A lone arginine stood among the acidic and aromatic side chains of the binding site on the target, a lipocalin family protein from Flavobacteriaceae. The starting design was a helical minibinder of 92 residues. All structures and binding outcomes described here were computed, and none was measured.

Target sequence: MKNLILLILTSFLLISCDNDDNPSEELSNDPVIGKWVQIARAFNGENDENLDECELMETIEFKSNNIVLEEDYDPDFLYPDDTSSFEYDGCKLSKVLEYTWTKNENAYQFSLDGETAEPIITFENGNLKITFEEIYNGVKLTDSRTFRKIE

Starting binder sequence: MKEELYIKLLSALAPPPDEQVKIAYKIYKKFRDVMFLIKMLKNEPEEAKEAIKEIAKDILEEAKELVEEAEEIGEEEVKEIIEEVEEELEEQ

Folding the sequences together gives this model.
């Protein structure tokens, strides 16, 4: 079972992992550096219009010290004692996931606990797009998320 | 409909610990993803359909595992939802 895929791709539908480590290079001026908030998701090029308000608060931050921080938000509820009812209390930070990133000859890699994944990173109108590819029985499928810069 | 599923899961958890609310949200997101993939299957080329069905089945199995981990989720209502999703997936 591939732990990196489960942690990084809790909201990606495609999973692929390798157990290689690559040395890092030239990270301080990379265009990915900054904090980005999720604005869209697509599978095989088809937009998923079902992202909820908490998912639209999710962020990914690339730091120049090889660190990536993901922040997830979940709906939170207040529930009185002795009842089965509850009240929606907005989106609350629910998970912070830390892993590393490297870039080698324009190829990006994420690493956590000795496992690696190779995102395809592109920019569209100043927005960050992170894509994973997988081949199933000779068919290429893609799972992508698009982010807007906020810092 | 997607928020209806989440509300149904939370209503089955009478005054839940925080852990079960988090588990219900995870289950909701997995069902939503399966339903999105089922919608895609109606418009995809035949050669991609089997791969997408495999992904949907894997996600559905993950949802079933989460249901088993949740000690206080109303099992019968969730079981009916799972069966409905499985029937729609099999029609593709």
């Amino acid at each position: 079972m591939k732990n990196l895929i489960l942690l990084i791709l809790t909201s990606f539908l495609l999973i692929s992992c390798d157990n290689d480590d690559n040395p890092s290079e030239e990270l301080s001026n990379d265009p990915v550096i900054g904090k980005w908030v999720q604005i869209a998701r697509a599978f095989n090029g088809e937009n998923d219009e079902n992202l909820d308000e908490c998912e639209l608060m999710e962020t990914i931050e690339f730091k120049s010290n090889n660190i990536v921080l993901e922040e997830d938000y979940d709906p939170d509820f207040l529930y009185p004692d002795d009842t089965s009812s509850f009240e929606y209390d907005g989106c609350k930070l629910s998970k912070v996931l830390e892993y590393t990133w490297t870039k080698n000859e324009n190829a990006y890699q994420f690493s956590l606990d000795g496992e690696t994944a190779e995102p395809i990173i592109t920019f569209e109108n100043g927005n960050l797009k992170i894509t994973f590819e997988e081949i199933y029985n000779g068919v290429k499928l893609t799972d992508s998320r698009t982010f807007r810069k906020i810092e | 409909m997607k928020e209806e599923l989440y509300i149904k899961l939370l209503s089955a958890l009478a005054p839940p610990p925080d852990e079960q609310v988090k588990i219900a949200y995870k289950i909701y997101k997995k069902f939503r993803d399966v339903m999105f993939l089922i919608k895609m299957l109606k418009n995809e080329p035949e050669e991609a359909k089997e791969a997408i069905k495999e992904i949907a089945k894997d996600i559905l199995e993950e949802a079933k595992e989460l249901v088993e981990e949740a000690e206080e989720i109303g099992e019968e209502e969730v079981k009916e939802i799972i069966e409905e999703v499985e029937e729609e997936l099999e029609e593709q």

Trial 1, K29A/D33R, was predicted to weaken binding greatly. In binder helix 2, Asp33 had formed a salt bridge with that arginine, target Arg41, while Lys29 had only grazed target Glu55. The mutant could not be placed reliably on the target. Replacing an attraction to Arg41 with a like charge was the probable cause, although neither mutation was tested alone.

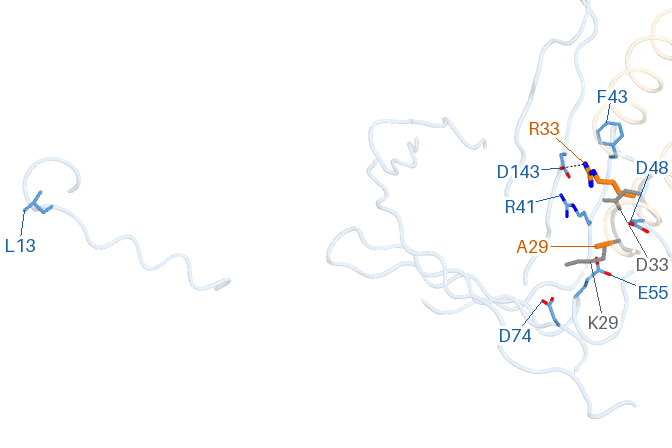
K29A/D33R near target Arg41, Asp48 and Glu55, with old side chains in gray, new ones in orange and target residues in blue. Only one of the repeated predictions is pictured each time, with dashes for its possible hydrogen bonds; some don't hold up in repeat predictions, and the text doesn't count them.

In trial 2, E44A/E47M was inferior by the score to the starting design, still the incumbent. Ala44 removed a binder loop charge that lay close to target Glu46, and position 47 in helix 3 remained at the fringe of target Val139. Binder Lys2 lost its hydrogen bond to target Asn50, but the contacts gave no clear reason for the decline.

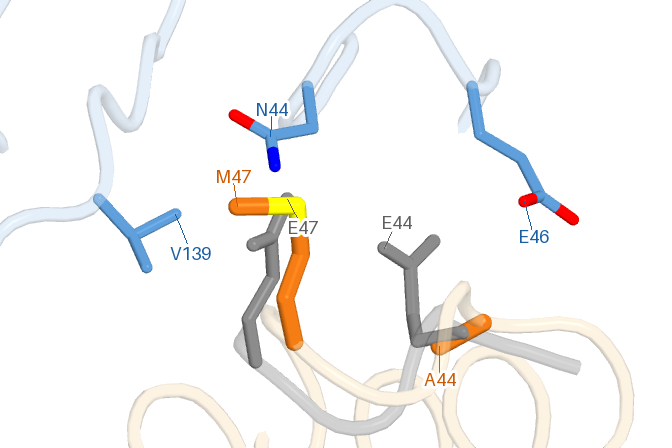
E44A/E47M beside target Asn44, Glu46 and Val139.

Trial 3 introduced A48V/I55V, which was predicted to strengthen binding and became the incumbent. In helix 3, Val48 lightly touched target Asn44 and Leu141 as well as Val139, while Val55 kept target Tyr136 but left Phe43. Binder Ala51 gained packing against target Leu141, and binder Met1 against target Asp52 and Pro75. Redistributing bulk may have seated the helix better on this hydrophobic patch.

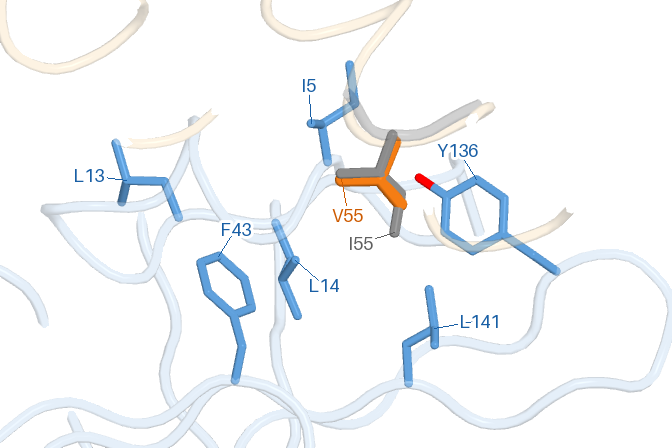
I55V among target Leu14, Phe43, Tyr136 and Leu141.

D18H/K26H, in trial 4, left predicted binding about the same and was not retained. In helix 2, His18 replaced a like-charge approach to target Asp76 with a hydrogen bond, and His26 gained one to target Asp74. Lost packing at binder Met1 and Ile59 may have offset these gains.

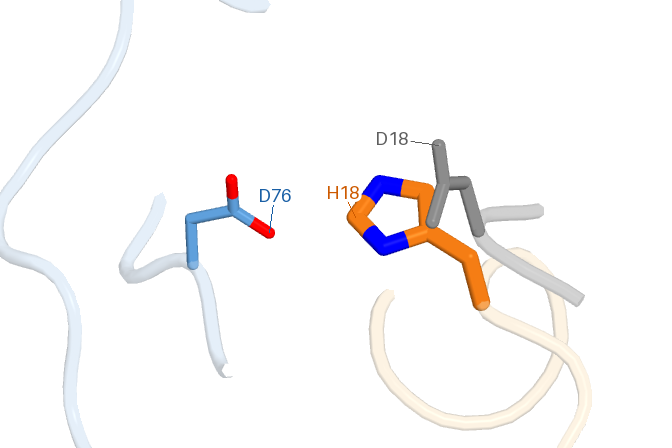
D18H next to target Asp76.

In trial 5, M1K/L10V was roughly level by the score, so the incumbent stayed. Binder Met1 had rested against target Asp52, Cys54 and Pro75, whereas Lys1 merely brushed Glu53. In helix 1, the shorter Val10 held target Phe86 but lost Phe77. Together these losses appeared tolerable.

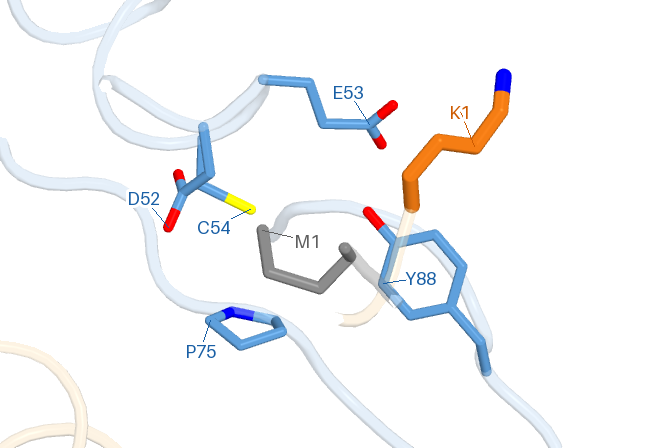
M1K near target Asp52, Glu53, Cys54 and Pro75.

Trial 6, P16R/A51L, was far inferior by the score. Arg16 gave up the binder loop's proline contact with target Tyr79. In helix 3, Ala51 had fitted against target Val139 and Leu141. Leu51 also reached Tyr136 and Lys140, but the binder shifted and its Met40 left target Glu46. The larger side chain may have displaced a closely seated helix.

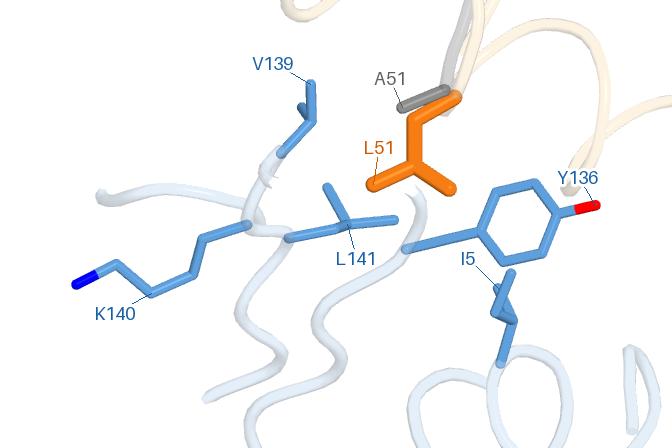
A51L against target Tyr136, Val139, Lys140 and Leu141.

With P16F/E54L in trial 7, predicted binding was essentially unchanged, and the incumbent was kept. Binder Phe16 lost the contact with target Tyr79, and Leu54 in helix 3 only skimmed target Tyr136, against which the glutamate had packed. This tolerance for losing Pro16 pointed toward Leu51 as the liability in trial 6, without excluding Arg16.

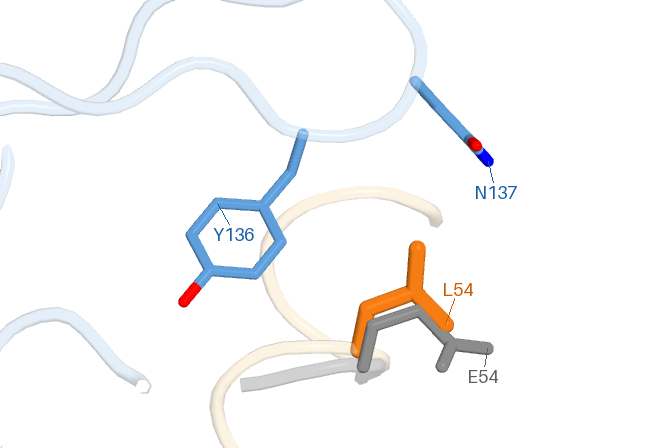
E54L beside target Tyr136 and Asn137.

Trial 8 tested K2Y/V21K, which was superior by the score and was carried forward. In helix 2, Val21 had lain against target Phe77 and Tyr79, whereas Lys21 formed a salt bridge with target Asp76. Binder Tyr2 made only glancing contact with target Asn50. The backbone of binder Leu10 gained a hydrogen bond to target Tyr79, and binder Ala14 and Pro15 settled on target Thr83 and Tyr79, respectively. Charge pairing with this acidic surface was a plausible source of the gain, although V21K was not isolated.

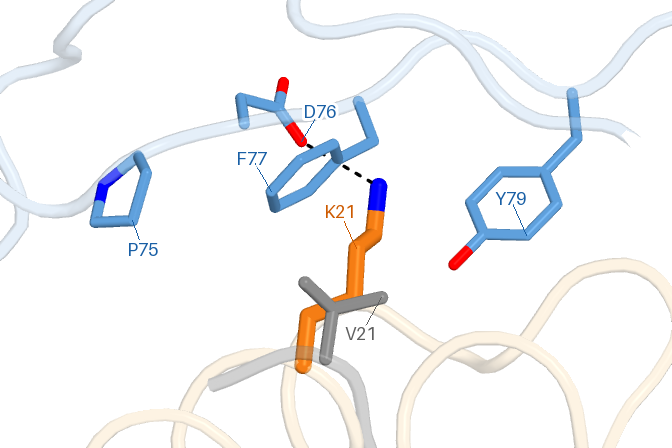
V21K with target Pro75, Asp76, Phe77 and Tyr79.

Trial 9 repeated D18H/K26H on the new incumbent, and the pair was predicted to weaken binding. Neither hydrogen bond from trial 4 formed: binder His18 had no stable partner, and His26 scarcely reached target Asp74. In this incumbent, binder Asp18 no longer lay close to target Asp76, so there may have been no repulsion left to relieve.

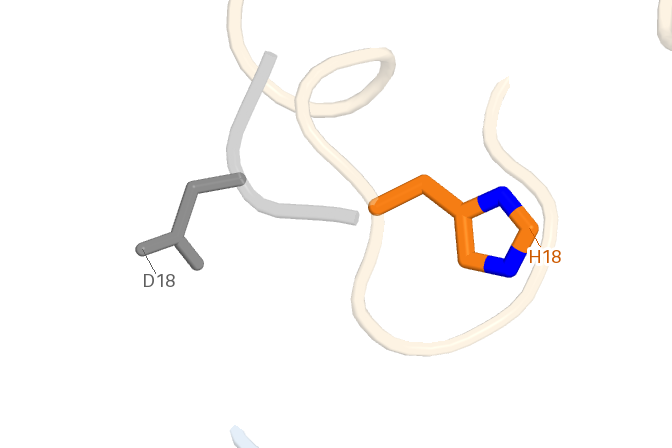
D18H with the old binder superimposed on the new pose and no target residue near enough to draw.

P16T/D18H, in trial 10, proved inferior by the score. Binder Thr16 traded packing on target Tyr79 for a faint contact with Asp82, and His18 just reached target Asp76 and Phe77. The contacts that binder Leu10, Ala14 and Pro15 had gained in trial 8 disappeared, suggesting a disturbed loop.

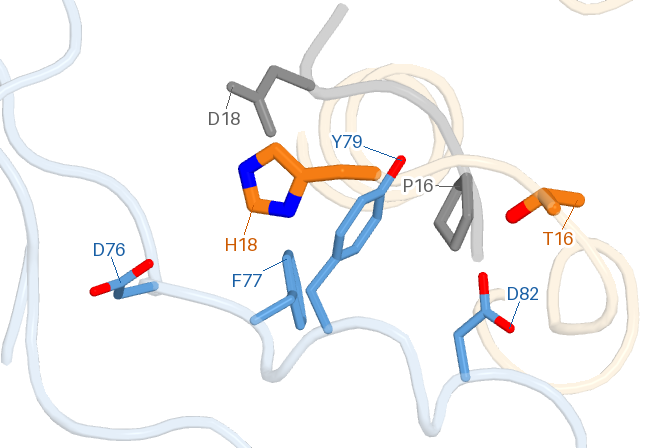
P16T/D18H near target Asp76, Phe77, Tyr79 and Asp82.

In trial 11, D18H/K22L was predicted to weaken binding sharply. Binder His18 had no lasting contact, while Leu22 in helix 2 packed against target Asp74, which the lysine had only approached. The same Leu10, Ala14 and Pro15 contacts were lost. Exchanging a positive charge for a hydrocarbon beside a carboxylate may have added to the penalty.

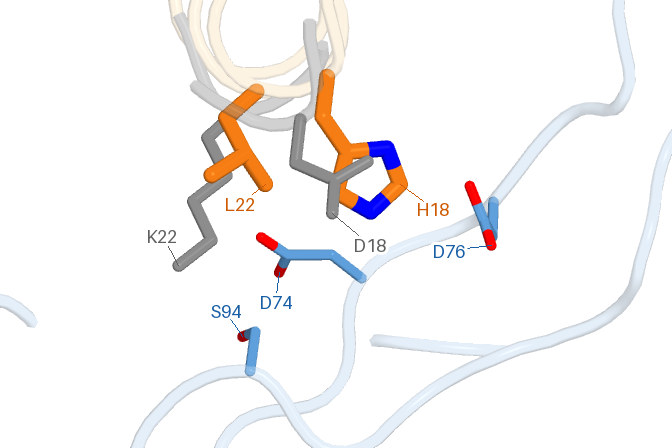
D18H/K22L near target Asp74, Asp76 and Ser94.

Trial 12, I7A/E54R, was inferior to the incumbent by the score. Binder Arg54 still packed against target Tyr136, but Ala7 lost the isoleucine's light contact with target Phe86. The binder moved, and its Tyr6 and Leu10 both left target Phe77. Ile7 may therefore have helped to position helix 1.

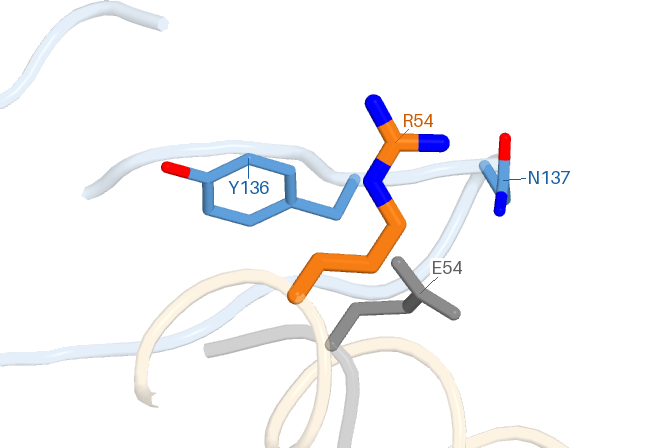
E54R beside target Tyr136 and Asn137.

For L9V/D18H in trial 13, the prediction was weaker binding. Neither binder position engaged the target steadily before or after mutation, so direct contacts did not explain the result. The effect may have been indirect, since binder Leu10 lost its hydrogen bond to target Tyr79 and Ala14 left target Thr83.

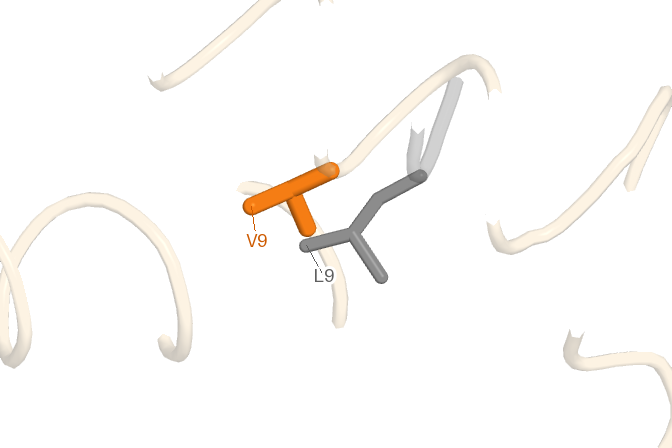
L9V, with no target residue within drawing distance.

Trial 14 introduced F36R/E47D, which was far inferior by the score. In helix 2, Phe36 had covered target loop residues Glu46, Asn47 and Asp48. Arg36 formed salt bridges with target Asp48 and Glu55 but came close to Arg41, while binder Asp47 pressed against hydrophobic target Val139, and the pose shifted. The new ion pairs apparently could not compensate for some combination of repulsion, lost aromatic packing and a poorly placed carboxylate.

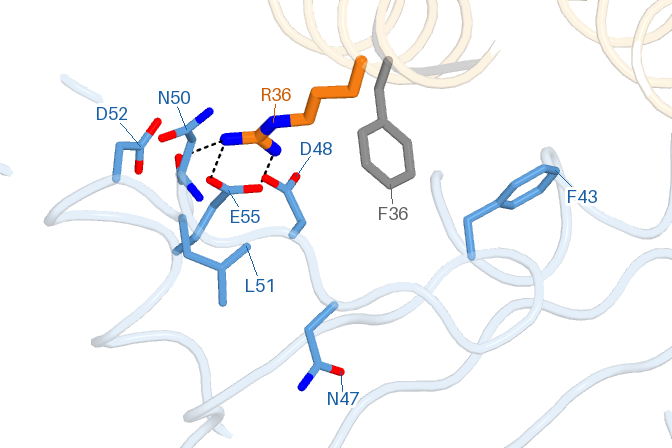
F36R among target Phe43, Asn47, Asp48, Asn50 and Glu55.

In trial 15, L10H/V55T was predicted to weaken binding substantially. Binder His10 retained target Phe77 and Phe86 and both packed against and hydrogen-bonded to Tyr79. Binder Thr55 lost the valine's packing on target Leu14 and Tyr136. Both mutations put polar groups into hydrophobic patches, where shedding water was probably costly, but their effects could not be separated.

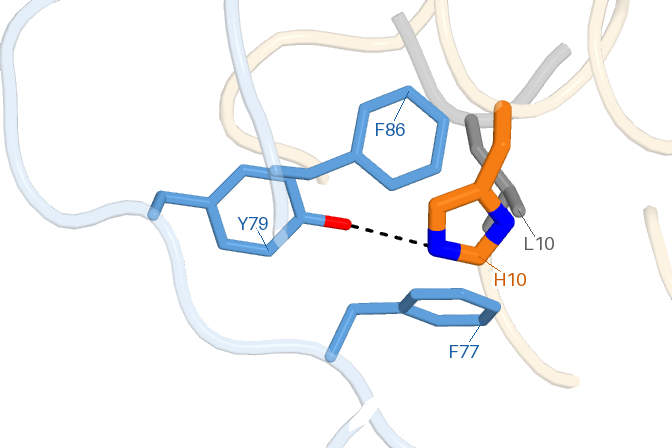
L10H against target Phe77, Tyr79 and Phe86.

The best design was the incumbent from trial 8, which carried K2Y/V21K/A48V/I55V. It was far superior to the start by the score, and its interface was predicted with confidence.

Final binder sequence: MYEELYIKLLSALAPPPDEQKKIAYKIYKKFRDVMFLIKMLKNEPEEVKEAIKEVAKDILEEAKELVEEAEEIGEEEVKEIIEEVEEELEEQ

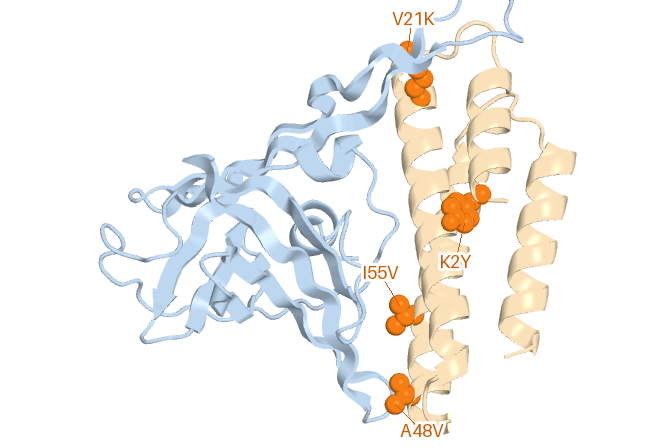
The final complex, with the target in pale blue, the binder in pale orange and side chains that differ from the start as orange spheres.

Overall, the predictions favored a binder whose helix 2 matched the target's charges locally: Lys21 with target Asp76, Arg32 with target Asp52 and Glu55, and Asp33 with target Arg41. On the same helix, Tyr25 hydrogen-bonded to target Asp52, aromatic Phe36 covered the loop around target Asn47, and Leu37 and Met40 met target Phe43. Of these, positions 25, 32, 37 and 40 were never varied. Nonpolar side chains were favored on either flank, with binder Leu10 joining Tyr6 at target Phe77, and compact Val48, Ala51 and Val55 facing the patch formed by target Tyr136, Val139 and Leu141.

Because the mutations came in pairs, the features to avoid remained inferences. They were positive charge near target Arg41, extra bulk at binder position 51, polar groups at 10 and 55, a hydrophobic residue at 22, and changes that loosened helix 1 and the following loop from target Tyr79 and Thr83.